# A nanobody and a recombinase domain, mutant by mutant

Our target is the resolvase/invertase-type recombinase catalytic domain-containing protein from *Nocardia terpenica*.

Target sequence: MKGKAIGYLNRELCTSGAQQDAQEHQMLEVAGQKAVDLVKIFAPSSCAMKIIDDPIRRLKIVAERRGATTVIVPSRRHLDRREAEVTQHYTLIEAAPDGGGGPVMWPIGSSIADFHRRPCAEIVT

Starting nanobody, numbered sequentially: QVQLQESGGGLVQAGSSLRLACAATGSISNIYAMGWYRQAPGKQRGMVAIIRSDGITIYADSVKGRFTISRDNAKNTVYLQMNSLKPEDTATYYCHARTRDVDEGYYEADIYWGQGTQVTVSS

No binder here was made or tested; all structures and binding effects are predictions.

## 1. Arg52 to His, Tyr106 to Asn, Ala109 to Met

Mutating Arg52 to His, Tyr106 to Asn and Ala109 to Met lowered predicted affinity, so the starting nanobody remained our baseline. In CDR2, His52 traded a salt bridge to target Asp21 for a hydrogen bond. In CDR3, Met109 added packing, but Asn106 lost the ring's contacts with target Pro44, Pro55 and Arg58, a plausible cost.

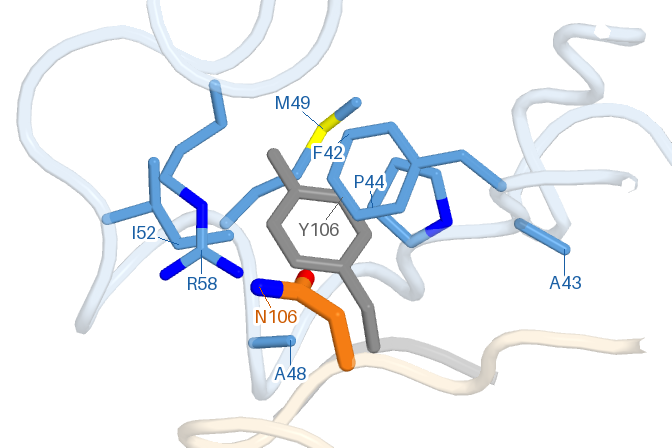
Tyr106 to Asn near target Phe42, Pro44 and Arg58, with the old side chain gray, the new orange and target residues blue. Here and below, any dashes link polar atoms that lie close in one sampled model; the discussion ignores those that don't recur across predictions.

## 2. Tyr32 to His, Glu104 to Pro, Tyr107 to Ser

Tyr32 to His, Glu104 to Pro and Tyr107 to Ser brought a predicted gain and a new baseline. In CDR1, His32 hydrogen-bonded to target Asp21, which tyrosine had only grazed. Pro104 gave up a salt bridge to target Arg58, and Ser107 kept only its backbone bond to target Ala43. Binder Gly105, however, gained a backbone bond to target Ser45, perhaps because the loop settled differently.

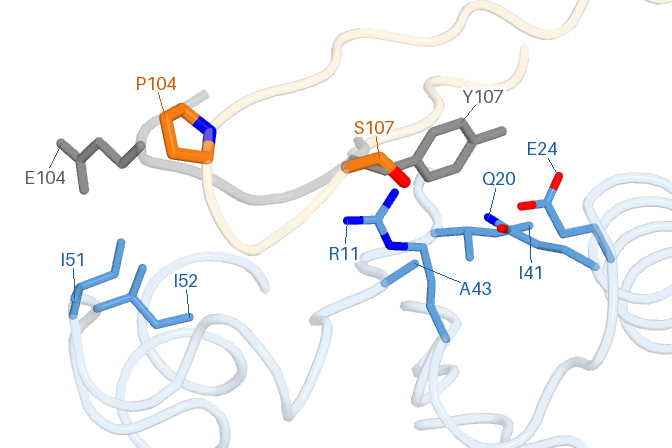
Tyr107 to Ser and Glu104 to Pro, with target Arg11, Glu24, Ala43 and Ile52.

## 3. Ala109 to Gly, Asp110 to Asn

Ala109 to Gly with Asp110 to Asn produced a large predicted loss, and the baseline stood. Gly109 retained the backbone bond to target Ile41, while Asn110 reduced the salt bridges with target Lys40 and Arg66 to hydrogen bonds. That basic pair probably prefers a negative partner, though glycine may also have loosened the loop.

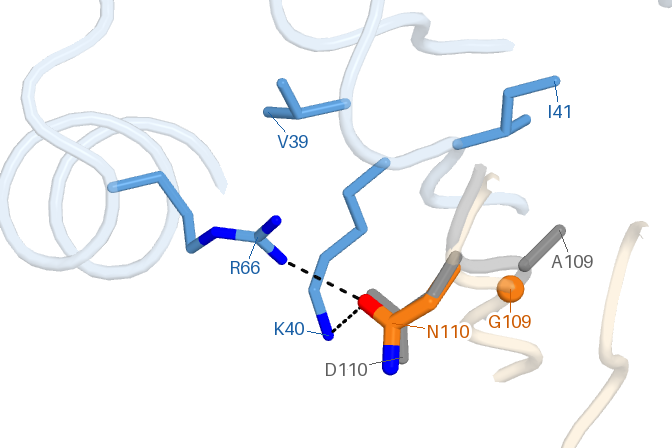
Asp110 to Asn and Ala109 to Gly, with target Lys40, Ile41 and Arg66.

## 4. Arg98 to Tyr, Pro104 to Ser, Ser107 to Asp

Arg98 to Tyr, Pro104 to Ser and Ser107 to Asp were predicted to impair binding severely and were dropped. Arg98, in CDR3, had paired with target Asp21 and Glu24, but this mutant could not be placed reliably, so contacts cannot explain the loss.

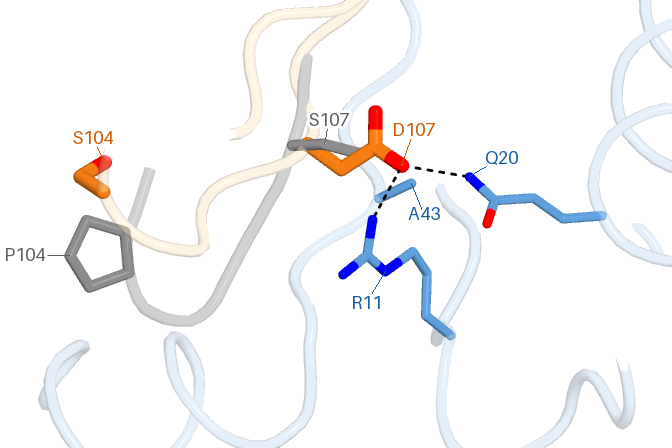
Ser107 to Asp and Pro104 to Ser, with target Arg11, Gln20 and Ala43.

## 5. Arg98 to His, Ser107 to Val, Ile111 to Tyr

With Arg98 to His, Ser107 to Val and Ile111 to Tyr, predicted affinity fell sharply, and we kept the baseline. Ile111 had nestled against target Leu28, Leu38 and Val39. Tyrosine may be too bulky there, but the mutant's position was uncertain.

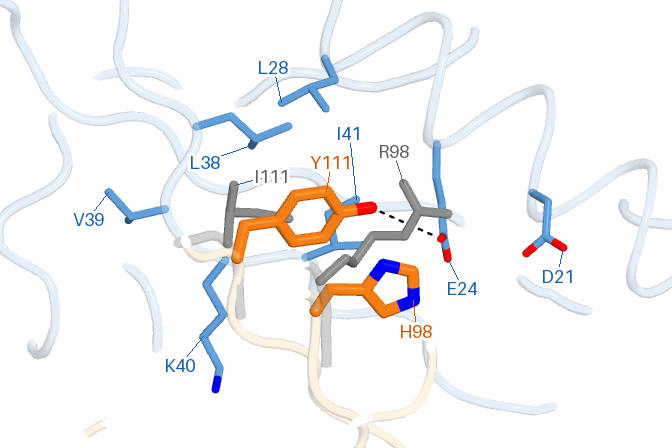
Ile111 to Tyr and Arg98 to His, with target Glu24, Leu28, Leu38 and Val39.

## 6. Arg98 to Gly, Arg100 to Asn, Gly105 to Arg

Arg98 to Gly, Arg100 to Asn and Gly105 to Arg gave a large predicted loss and were discarded. Both original arginines had formed salt bridges with target Asp21 and Glu24. Removing them together may have left that acidic patch unanswered, although no dependable binding arrangement emerged.

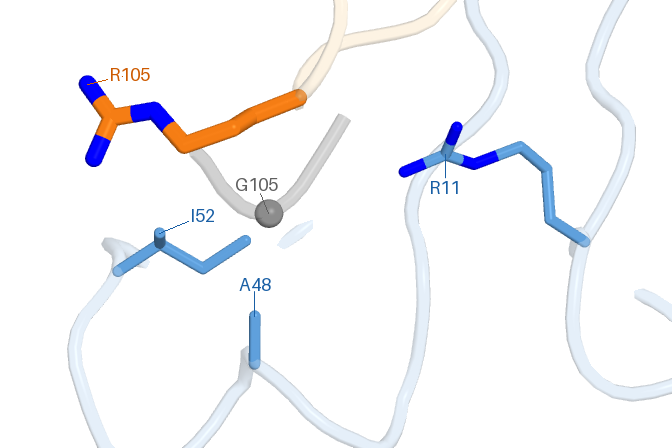
Gly105 to Arg, laid onto the baseline's pose, with target Arg11, Ala48 and Ile52.

## 7. Arg100 to Tyr, Pro104 to Arg

Arg100 to Tyr and Pro104 to Arg greatly decreased predicted affinity, leaving the baseline in place. Tyr100 lost the salt bridges and found no lasting partner, while Arg104 approached target Arg65. Lost attraction and new repulsion probably both contributed.

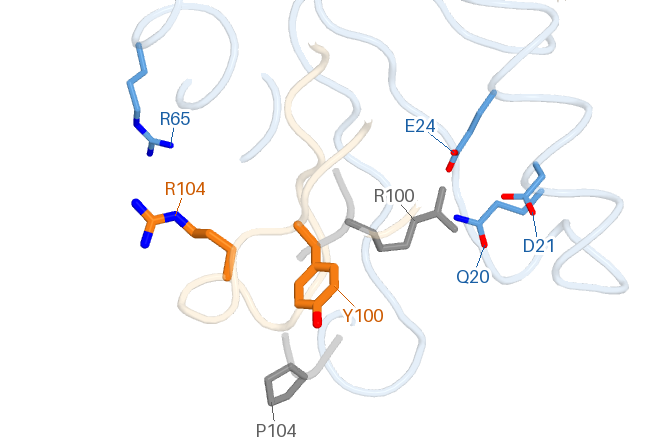
Arg100 to Tyr and Pro104 to Arg, with target Asp21, Glu24 and Arg65.

## 8. Arg100 to Thr, Gly105 to Ile

A large predicted loss followed Arg100 to Thr and Gly105 to Ile, so neither was kept. Thr100 no longer engaged the acidic patch. Ile105 touched target Ile51 but lost the Ser45 backbone bond, and binder Tyr106 left target Phe42 and Pro44, suggesting a displaced loop.

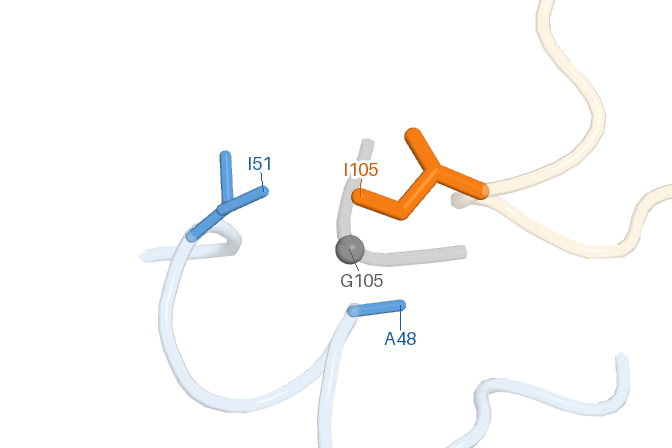
Gly105 to Ile, with the baseline laid onto the new pose, near target Ala48 and Ile51.

## 9. Arg100 to Asn, Gly105 to His, Ser107 to Trp

Arg100 to Asn, Gly105 to His and Ser107 to Trp were predicted to impair binding greatly, and the baseline held. Trp107 lay against target Arg11 and Ala43, apparently too little compensation for losing Arg100's salt bridges and Gly105's backbone bond.

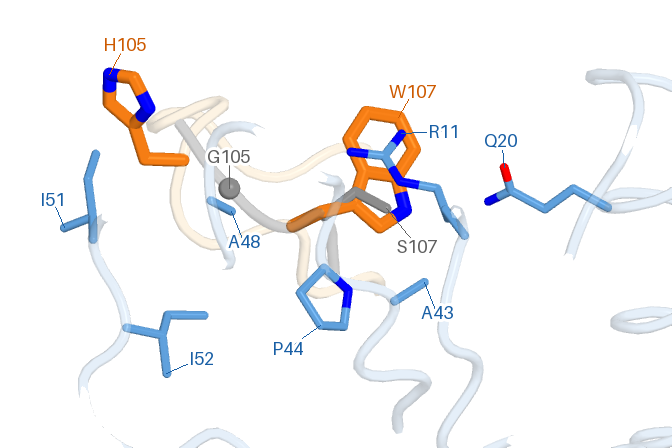
Ser107 to Trp and Gly105 to His, with target Arg11, Ala43, Ala48 and Ile52.

## 10. Ser107 to Arg, Ala109 to Val, Ile111 to Val

Ser107 to Arg, Ala109 to Val and Ile111 to Val cut predicted affinity steeply and were set aside. Arg107 hydrogen-bonded to target Gln20 but brought positive charge beside target Arg11. Val109 added packing against target Ile41, while the shorter Val111 lost target Leu38. Repulsion and poorer hydrophobic filling were plausible causes.

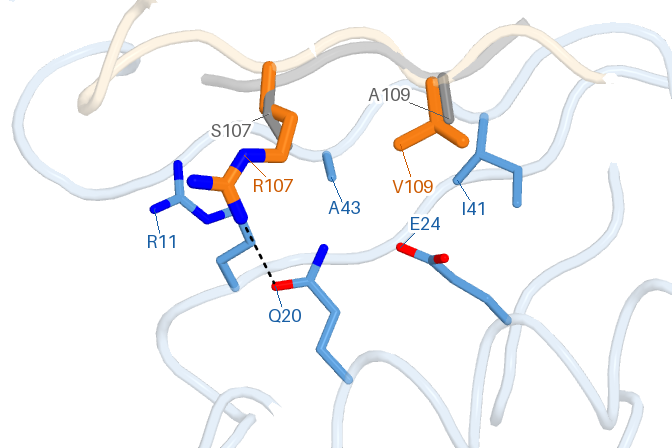
Ser107 to Arg and Ala109 to Val, with target Arg11, Gln20 and Ile41.

## 11. Tyr106 to Ser, Ala109 to Leu

For Tyr106 to Ser with Ala109 to Leu, the predicted loss was large, and the baseline stayed. Leu109 leaned on target Ile41, but Ser106 abandoned target Phe42, Pro44 and Arg58. As with asparagine, a small polar group seemed a poor substitute for the ring.

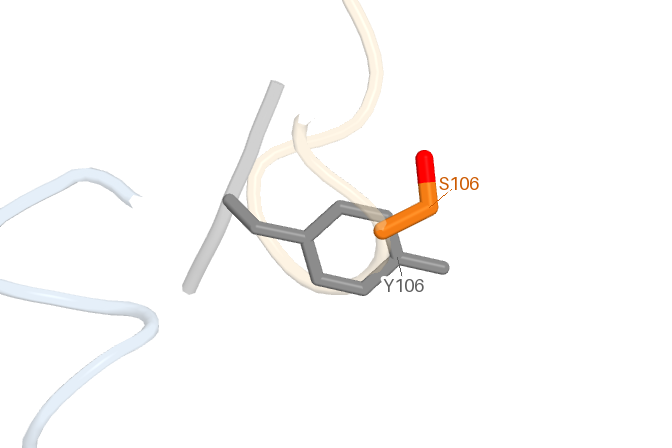
Tyr106 to Ser, with the baseline laid onto the new pose and no target residue close enough to draw.

## 12. Arg52 to Val, Ser107 to Tyr, Glu108 to Asp

Arg52 to Val, Ser107 to Tyr and Glu108 to Asp left predicted affinity about level and were not adopted. Val52 surrendered the salt bridge to target Asp21, Tyr107 rested against target Arg11 and Ser45, and Asp108 preserved the pairing with target Lys40. Gains and losses may have cancelled.

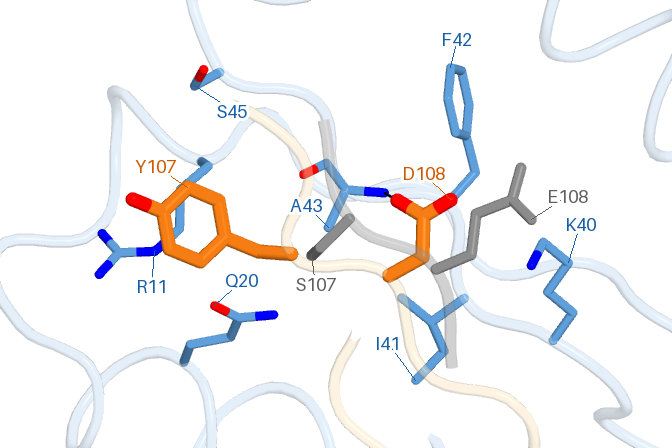
Glu108 to Asp and Ser107 to Tyr, with target Arg11, Lys40, Phe42 and Ser45.

## 13. Arg52 to Tyr, Ala109 to Ser

Arg52 to Tyr and Ala109 to Ser were predicted to improve binding, and this mutant became the baseline. Tyr52 replaced the salt bridge to target Asp21 with packing. Ser109 kept its backbone bond to target Ile41, which binder Ile111 now also touched. A snugger fit may have helped, though neither mutation was tried alone.

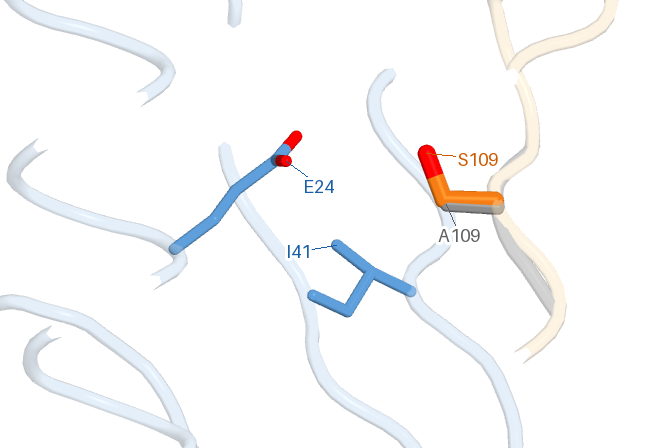
Ala109 to Ser, with target Glu24 and Ile41.

## 14. Ile28 to Thr, Arg98 to Met, Glu108 to Ile

Predicted affinity hardly moved with Ile28 to Thr, Arg98 to Met and Glu108 to Ile, so the baseline remained. Binder position 28 made no persistent contact either way. Met98 and Ile108 exchanged salt bridges for packing against target Glu24 and Lys40, respectively, suggesting neither charge was essential.

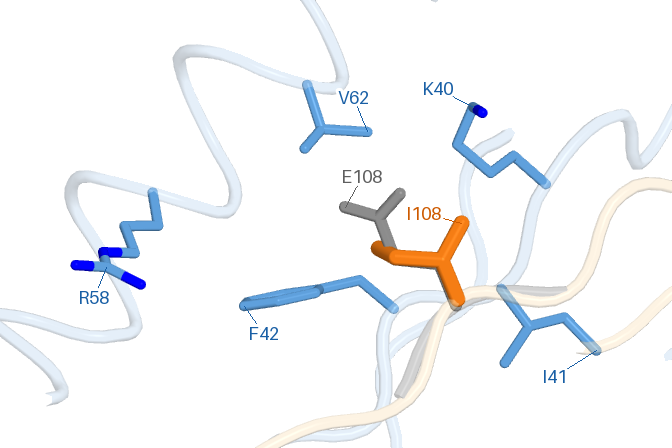
Glu108 to Ile, with target Lys40, Phe42 and Val62.

## 15. Ala33 to Val, Arg98 to Met, Asp103 to Gly

Ala33 to Val, Arg98 to Met and Asp103 to Gly increased predicted affinity and were kept. Positions 33 and 103 had no stable target contact before or after, and Met98, losing the salt bridge, only brushed target Glu24 and Ile41. Binder Pro104 now met target Ile52, but the contacts did not clearly explain the gain.

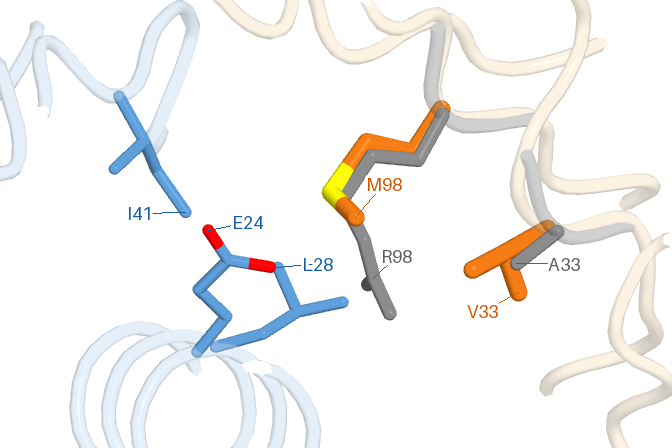
Arg98 to Met and Ala33 to Val, with target Glu24, Leu28 and Ile41.

## What this target wants

Mutant 15 was the best overall, with a confidently modelled interface and much higher predicted affinity than the start. It carried His32, Val33, Tyr52, Met98, Gly103, Pro104, Ser107 and Ser109.

Final sequence: QVQLQESGGGLVQAGSSLRLACAATGSISNIHVMGWYRQAPGKQRGMVAIIYSDGITIYADSVKGRFTISRDNAKNTVYLQMNSLKPEDTATYYCHAMTRDVGPGYSESDIYWGQGTQVTVSS

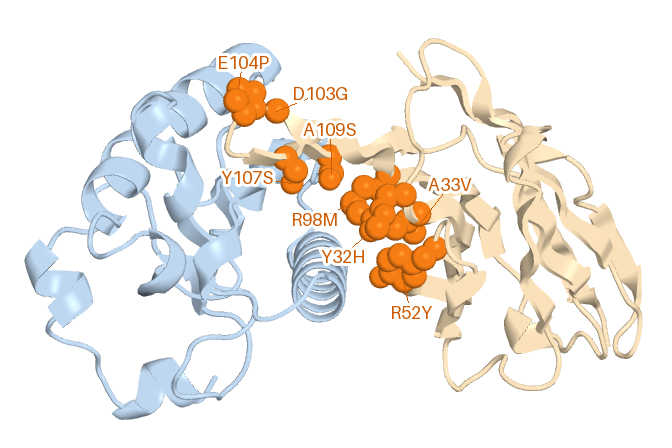
The final complex, with the target pale blue, the binder pale orange and mutated side chains as orange spheres.

Because mutations came in groups, individual preferences remain inferences. The predictions favor a CDR3 that pairs its backbone with target Val39, Ile41, Ala43 and Ser45. Along it, they favor glycine at binder position 105, an aromatic ring at 106 against target Phe42 and Pro44, alanine or serine at 109, and isoleucine at 111 against target Leu28 and Leu38.

The charges to preserve appear to be binder Arg100, facing target Glu24, and binder Asp110, facing target Lys40 and Arg66. Target Asp21 suits a hydrogen bond from binder His32 and packing from Tyr52, while binder positions 52, 98 and 108 can go uncharged. The predictions disfavor shrinking Tyr106, enlarging Gly105, putting glycine or larger hydrophobic residues at 109, and placing positive charge beside target Arg11 or Arg65.